User: How does a small helical binder grip a surface where exposed leucines, methionines and phenylalanines lie among acidic and hydroxyl-bearing side chains? The target is a DUF2795 domain-containing protein from Actinomycetota, and the binder has 94 residues.

Target: MAMTYNLDNVIDGLSYPASGNDIIKALEDRNFPEDFMNEFKPMIKEKNFNSADDLHGWLSDNLTTHMAGLLGGATVHDLITRAKKTA

Starting binder: SPKLEKKLREIILSVDKLIEIIGSNDLEVLKEIKKIAHILEVLLNNVVQNFAKEEGLDSADEVFKKHPEIKKANKNIKKLIKIAEKRLKELKNQ

Computed backbone of the complex, before any changes:
């Protein structure tokens, strides 16, 4: 089964050096979810990557930790609190 | 790897907590569930790819067979999105 959002194919298909804007456009061209893109764009906008390995490393260190840890953890807690108050 | 497994556990925990509140009638809660679920979908896709690389697996299906908890998380994320979309449409049409 193919994954809906194949980040590796986007990364490996870019011409390097690649800017944050190059990466953003490539993801948008592949219809990555707008909700994800709104969080991703500020993280990568000013970055530049010399190789696919550089980008893979940055994503491994930053994407899942930052987005899941900051948005998932803190945001989910606030959401549960709100849902309980309106139940 | 321990780092990858920690990321997976954090995703699973977030998914499970969102499922607990998917029954809310609060439009803002449902909008945020949909938003977070779309983010978690991309994150889990990346985690699956990294598990495949670390373990020498050729596909997401092989990752799902070896790690049923990842398969379950993937199914639950898609369920969250579908339920939230349906309920938002129902509430907005009232």

Reply: It has to cover the greasy parts while leaving polar groups with partners or water. Initially, the binder's second helix runs across target F36, L63 and M67 toward the N-terminal loop, while its first helix meets target T64, V76 and I80. All structures here are computed, as is every verdict on whether a mutation strengthens, weakens or maintains binding. Mutations are always in the binder, and each trial is compared with the best design so far.

User: What does I39M do in the first trial?

Reply: It is predicted to be damaging, and I39 stays. In the second helix, isoleucine packs against target F36, E39 and M67. Methionine reaches target L71 but leaves F36, and the salt bridge from binder K53 to target D8 disappears. The flexible chain may fill the space beside F36 less well.

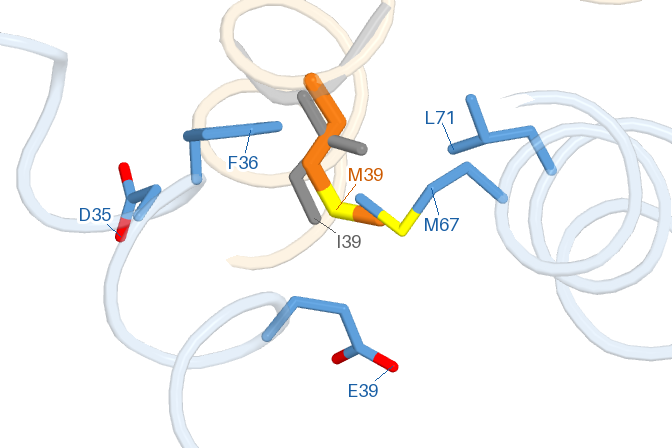
I39M near target F36, E39, M67 and L71, with the old side chain gray, the new one orange and target residues blue. Only one of the repeated predictions is pictured each time, with dashes for its possible hydrogen bonds; the text counts only contacts that most of the models share.

User: And E41D with V42F, further along that helix?

Reply: The pair comes out behind in the prediction and is dropped. Valine nestles among target Y5, F32, P33 and F36, whereas phenylalanine keeps only F36 and turns toward L63 and M67. The shorter aspartate hardly reaches target Y5. Either mutation could be responsible.

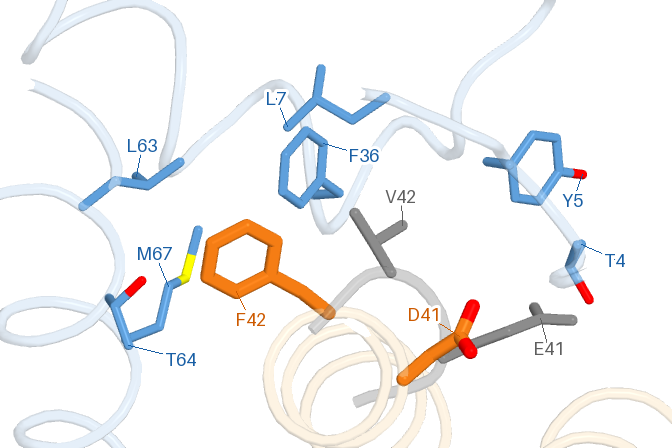
V42F and E41D with target Y5, F36, L63 and M67.

User: What about reversing a charge in the first helix, K7D?

Reply: That is predicted to be strongly advantageous and is carried forward. Lysine hydrogen-bonds to target T64 and the backbone of S60, while aspartate merely packs against T64. However, binder K3 now bonds to the target's S60 backbone and T65, and touches its D61. Removing the long, positive neighbor plausibly lets K3 settle beside that acidic residue.

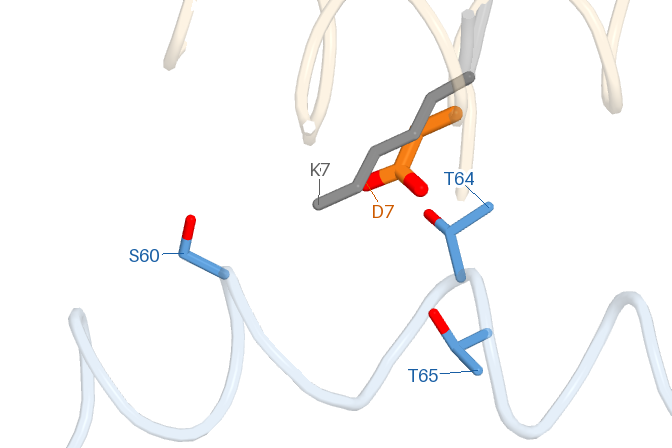
K7D beside target S60, T64 and T65.

User: How do K35R, H38N and V47L fare together?

Reply: They come out ahead in the prediction, and all are kept. Arginine preserves lysine's salt bridge to target E39. Asparagine still touches target P33, as histidine does, and adds a hydrogen bond to D35, a natural partner for its amide. Leucine, like valine, only brushes target T64. The new bond is a plausible contributor, but no trial isolates it.

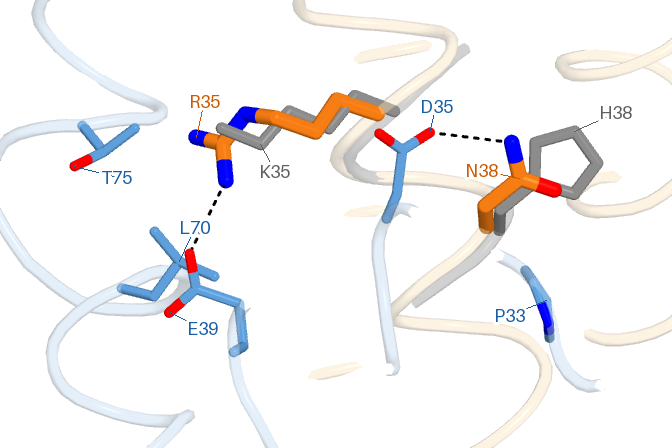
K35R and H38N with target P33, D35 and E39.

User: What happens with I39Y and L88I?

Reply: They are predicted to be tolerated, without a gain, so neither is adopted. Isoleucine 39 now touches target D35, F36 and L70. Tyrosine keeps the latter two, adds E39, L63, H66 and M67, and hydrogen-bonds to the L63 backbone. Position 88, in the fourth helix, has no lasting target contact either way. The contacts don't explain why broader packing earns nothing.

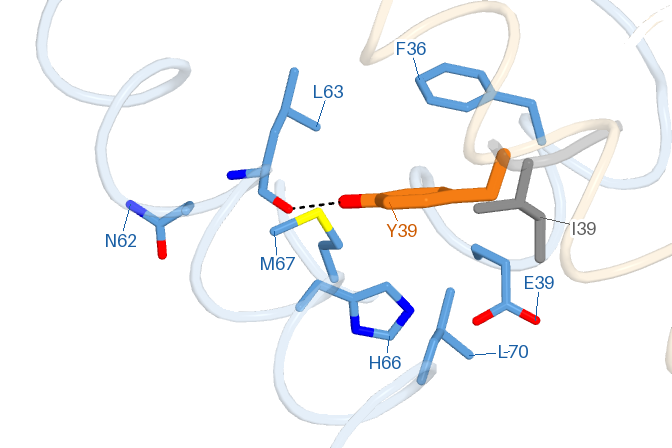
I39Y among target F36, E39, L63, H66, M67 and L70.

User: And L18I, V42I and Q49W?

Reply: This set is predicted to be severely harmful and is discarded. Isoleucine 42 keeps valine's partners, and position 18 loses only a faint touch on target V76 and L79. Tryptophan 49 retains glutamine's bond to target N6 but gives up M3 and D8, including a backbone hydrogen bond. A bulky ring may suit that polar stretch poorly, though the three effects cannot be separated.

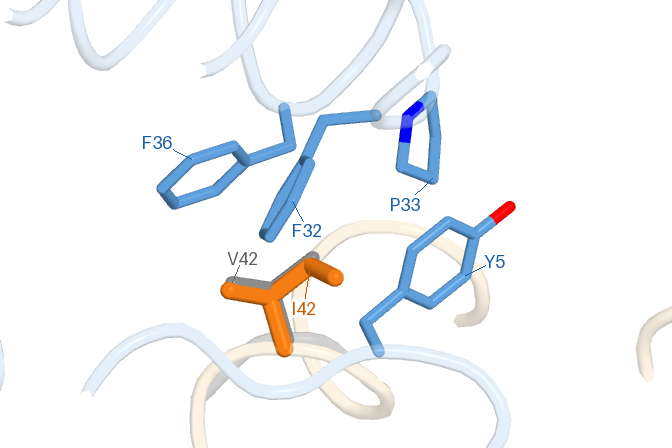
V42I with target Y5, F32, P33 and F36.

User: What comes of I36N with A60G?

Reply: The prediction puts them level, and the best design so far stands. Isoleucine 36 only skims target L71, T75, V76 and L79, while asparagine rests against L70. In the third helix, glycine gives up most of alanine's contact with target M3. Neither original side chain looks essential.

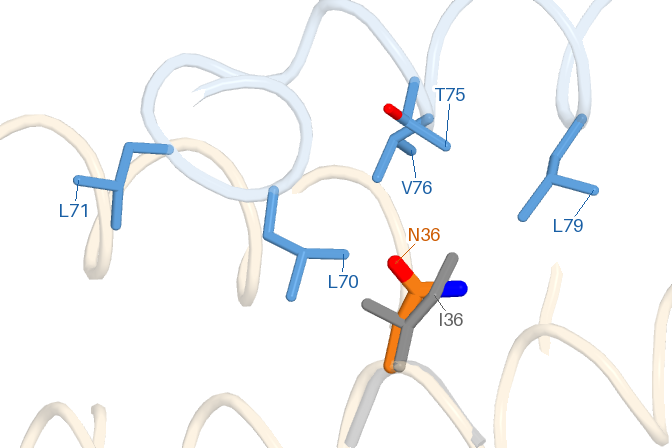
I36N near target L70, L71, T75, V76 and L79.

User: How about K3V and L18A in the first helix?

Reply: These are predicted to be damaging and are left out. Valine cannot make lysine's hydrogen bond to target T64, and alanine loses leucine's slight contact with V76 and L79. Shrinking L18 might also loosen the binder's own packing, so the lost bond need not be the cause.

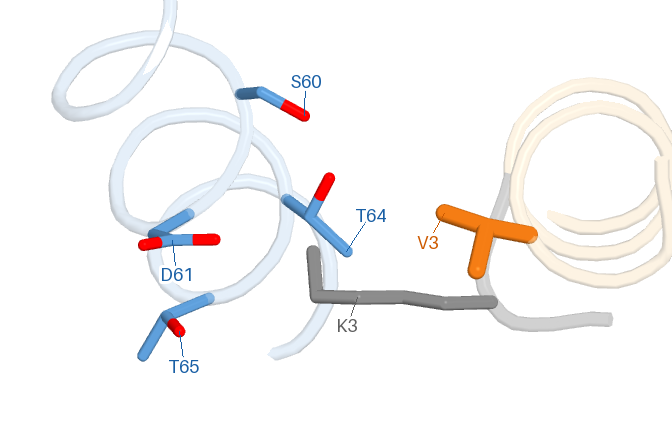
K3V near target S60, D61, T64 and T65.

User: What do L18V, K34R and D61T do?

Reply: They are predicted to be harmless but no better, so they are not retained. Valine 18 loses leucine's light target contact, and arginine 34 grazes target D35 just as lysine does. Threonine 61 keeps aspartate's bond to the target M1 backbone, without the packing. Binder K3 also loses its bond to target T64 here, suggesting that this particular bond is dispensable.

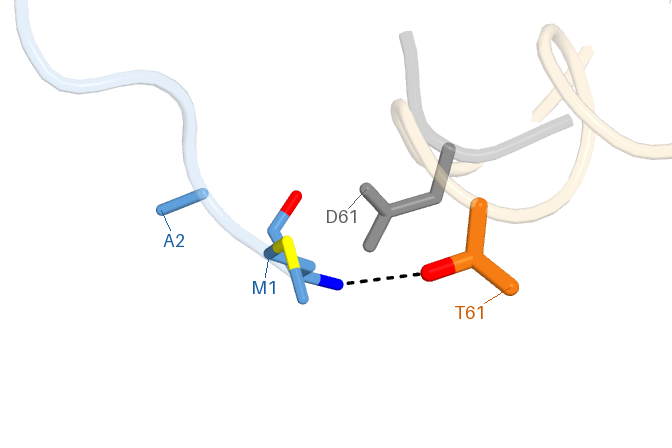
D61T beside target M1 and A2.

User: And I21M together with F64Y?

Reply: That design falls behind in the prediction and is set aside. Methionine covers the same target L79, I80 and A83 as isoleucine. In the third helix, tyrosine loses phenylalanine's hold on target M3, perhaps because its hydroxyl fits badly there. Methionine's flexibility could also contribute.

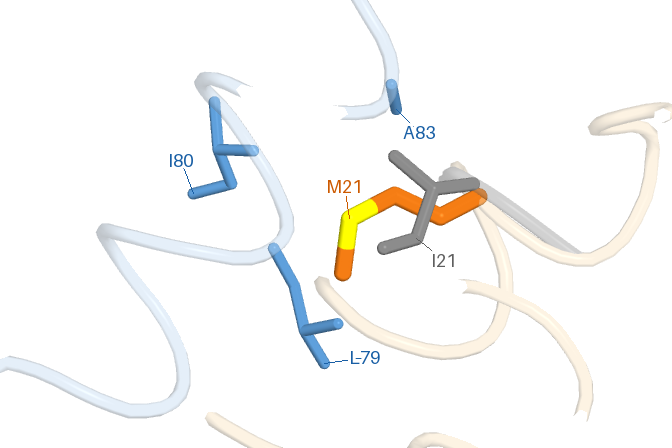
I21M against target L79, I80 and A83.

User: What about I39Y paired with N46F?

Reply: This combination is predicted to be helpful and becomes the best design so far. Tyrosine again spreads from target F36 to L70 and bonds to the L63 backbone. At position 46 in the second helix, asparagine touches only target L7, while phenylalanine also covers H56, L59 and S60, a largely nonpolar surface suited to a ring. Since I39Y with L88I brings no predicted gain, F46 probably matters, alone or in concert with Y39.

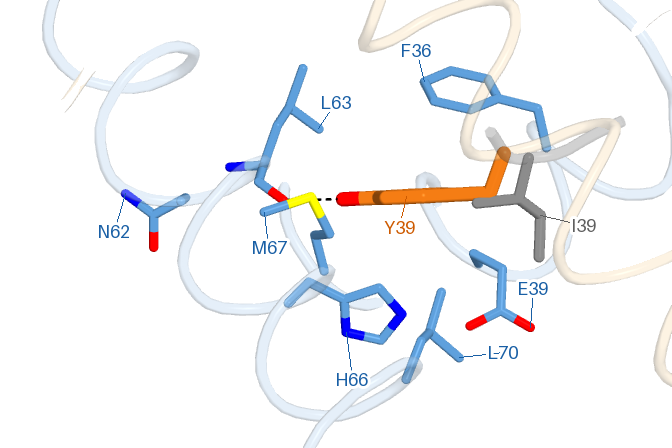
I39Y with target F36, E39, L63, H66, M67 and L70.

User: How does the design respond to E41I and A60E?

Reply: Predicted binding is about unchanged, and both are passed over. Isoleucine loses glutamate's hydrogen bond to target T4 but still lies against Y5. Glutamate 60 touches target M3 as alanine does. Both positions seem to accept quite different chemistry.

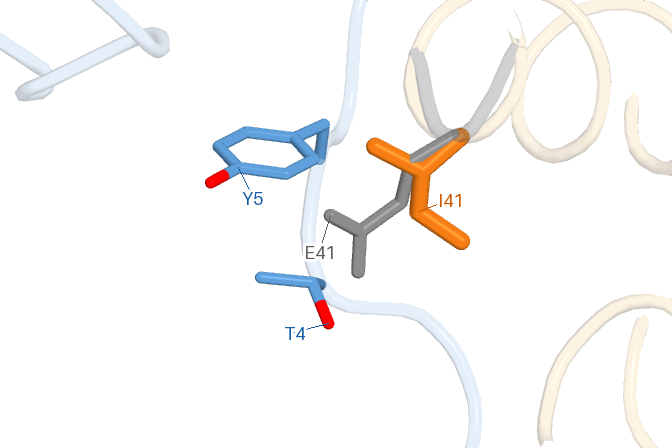
E41I beside target T4 and Y5.

User: And R35K, V42Y and F64W?

Reply: The trio is predicted to be harmful, so it goes no further. Lysine keeps arginine's salt bridge to target E39. Tyrosine 42 stays on target F32, P33 and F36 but exchanges valine's Y5 and L7 for M3, and tryptophan 64 loses phenylalanine's contact with target M3. Crowding at either enlarged position is a reasonable guess.

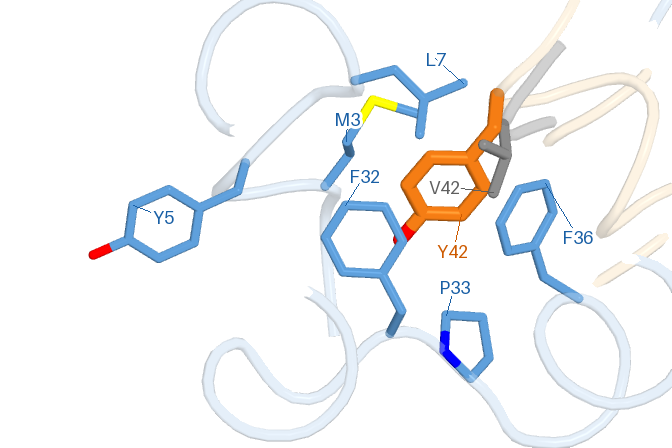
V42Y among target M3, Y5, L7, F32, P33 and F36.

User: What does E10I do by itself?

Reply: It is predicted to be tolerated, with no advantage, and E10 remains. From the first helix, glutamate lies against target M67 and L71, whereas isoleucine reaches only M67. Greater hydrophobicity may simply be offset by shorter reach.

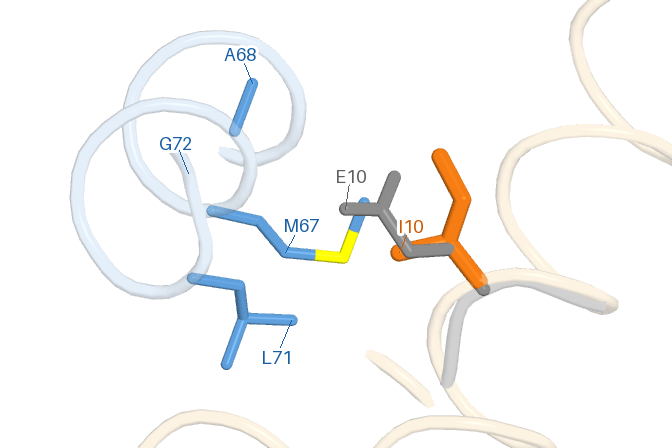
E10I near target M67, A68, L71 and G72.

User: And K17L with D61K?

Reply: They come out even in the prediction and are not taken up. Leucine packs on target V76 and I80 just as lysine does, so lysine's hydrocarbon stem apparently suffices. Position 61 goes from brushing target M1 and A2 to no stable contact.

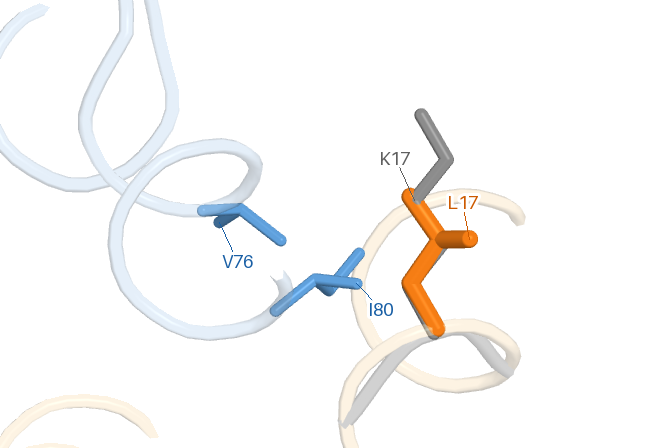
K17L against target V76 and I80.

User: What is the effect of E41Y and K78Y?

Reply: The pair is predicted to be harmless, though it gains nothing and is not kept. Glutamate 41 and the fourth helix's lysine 78 each hydrogen-bond to target T4. Both bonds vanish, with Y41 still against target Y5 and Y78 out of contact. These bonds to T4 therefore seem to count for little.

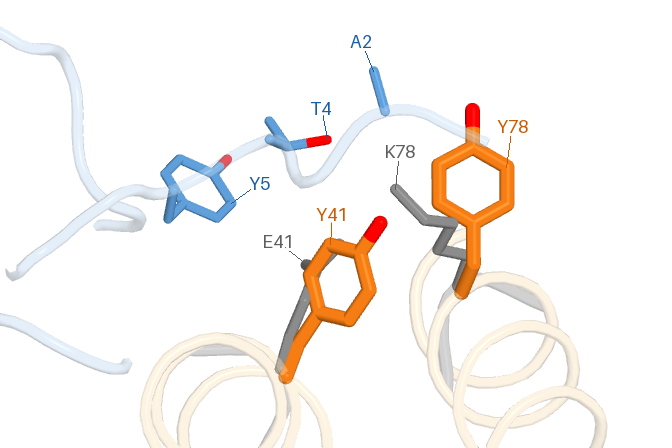
E41Y and K78Y near target A2, T4 and Y5.

User: How about I36W, K53M and K78Q?

Reply: They come out behind in the prediction and are rejected. Tryptophan packs against target L70 and L71, which isoleucine barely meets, but binder Y39 loses L70. Methionine cannot make K53's salt bridge to target D8, and glutamine loses K78's bond to target T4. That bond looks expendable from the previous trial, so the lost bridge or the bulky ring seems the likelier cause.

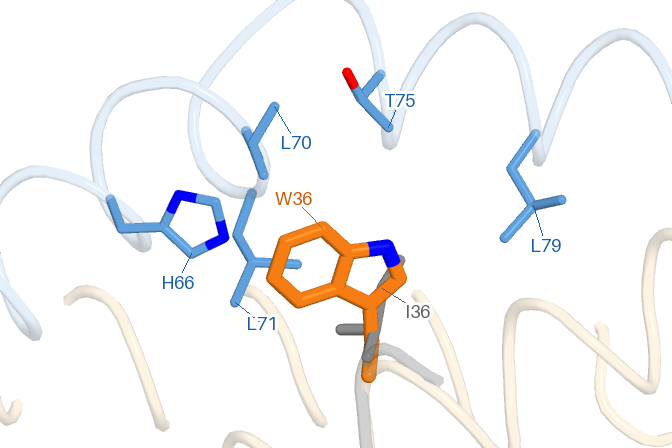
I36W near target H66, L70, L71, T75 and L79.

User: And N50Q, in the second helix?

Reply: It is predicted to be tolerated but no improvement, so N50 stays. Asparagine hydrogen-bonds to target H56, while the longer glutamine only grazes H56 and S60. That bond appears to be optional.

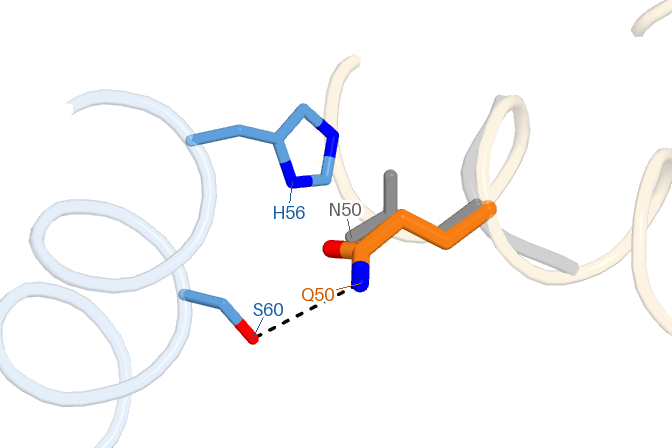
N50Q beside target H56 and S60.

User: Which design is best overall?

Reply: The one carrying K7D, K35R, H38N, I39Y, N46F and V47L. It comes out far ahead of the start in the prediction, with a confidently modelled interface.

Final binder: SPKLEKDLREIILSVDKLIEIIGSNDLEVLKEIKRIANYLEVLLNFLVQNFAKEEGLDSADEVFKKHPEIKKANKNIKKLIKIAEKRLKELKNQ

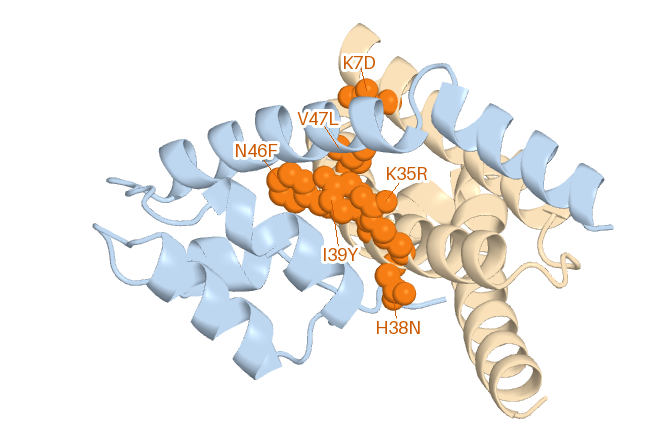
The final complex, with the target pale blue, the binder pale orange and side chains that differ from the start as orange spheres.

User: So what does this target want from a binder?

Reply: The predictions favor a second helix that lays nonpolar surface along the target. That means aromatic Y39 and F46 together, L43 against target L63 and M67, and a compact V42 among target Y5, F32, P33 and F36. Binder I21 covers target L79, I80 and A83, and F64 rests on target M3.

Around this core, they favor the short, acidic D7 in place of lysine, the clearest single gain. The best design also answers the target's acids, with binder R35 at target E39, N38 at D35, and Q49 and K53 at D8. Binder positions 10, 17, 41, 50, 60 and 61 appear more forgiving.

The predictions argue against methionine at 39. More tentatively, because these mutations never appear alone, they discourage larger side chains at 42 or 64, tryptophan at 49, and losing the positive charge at 53.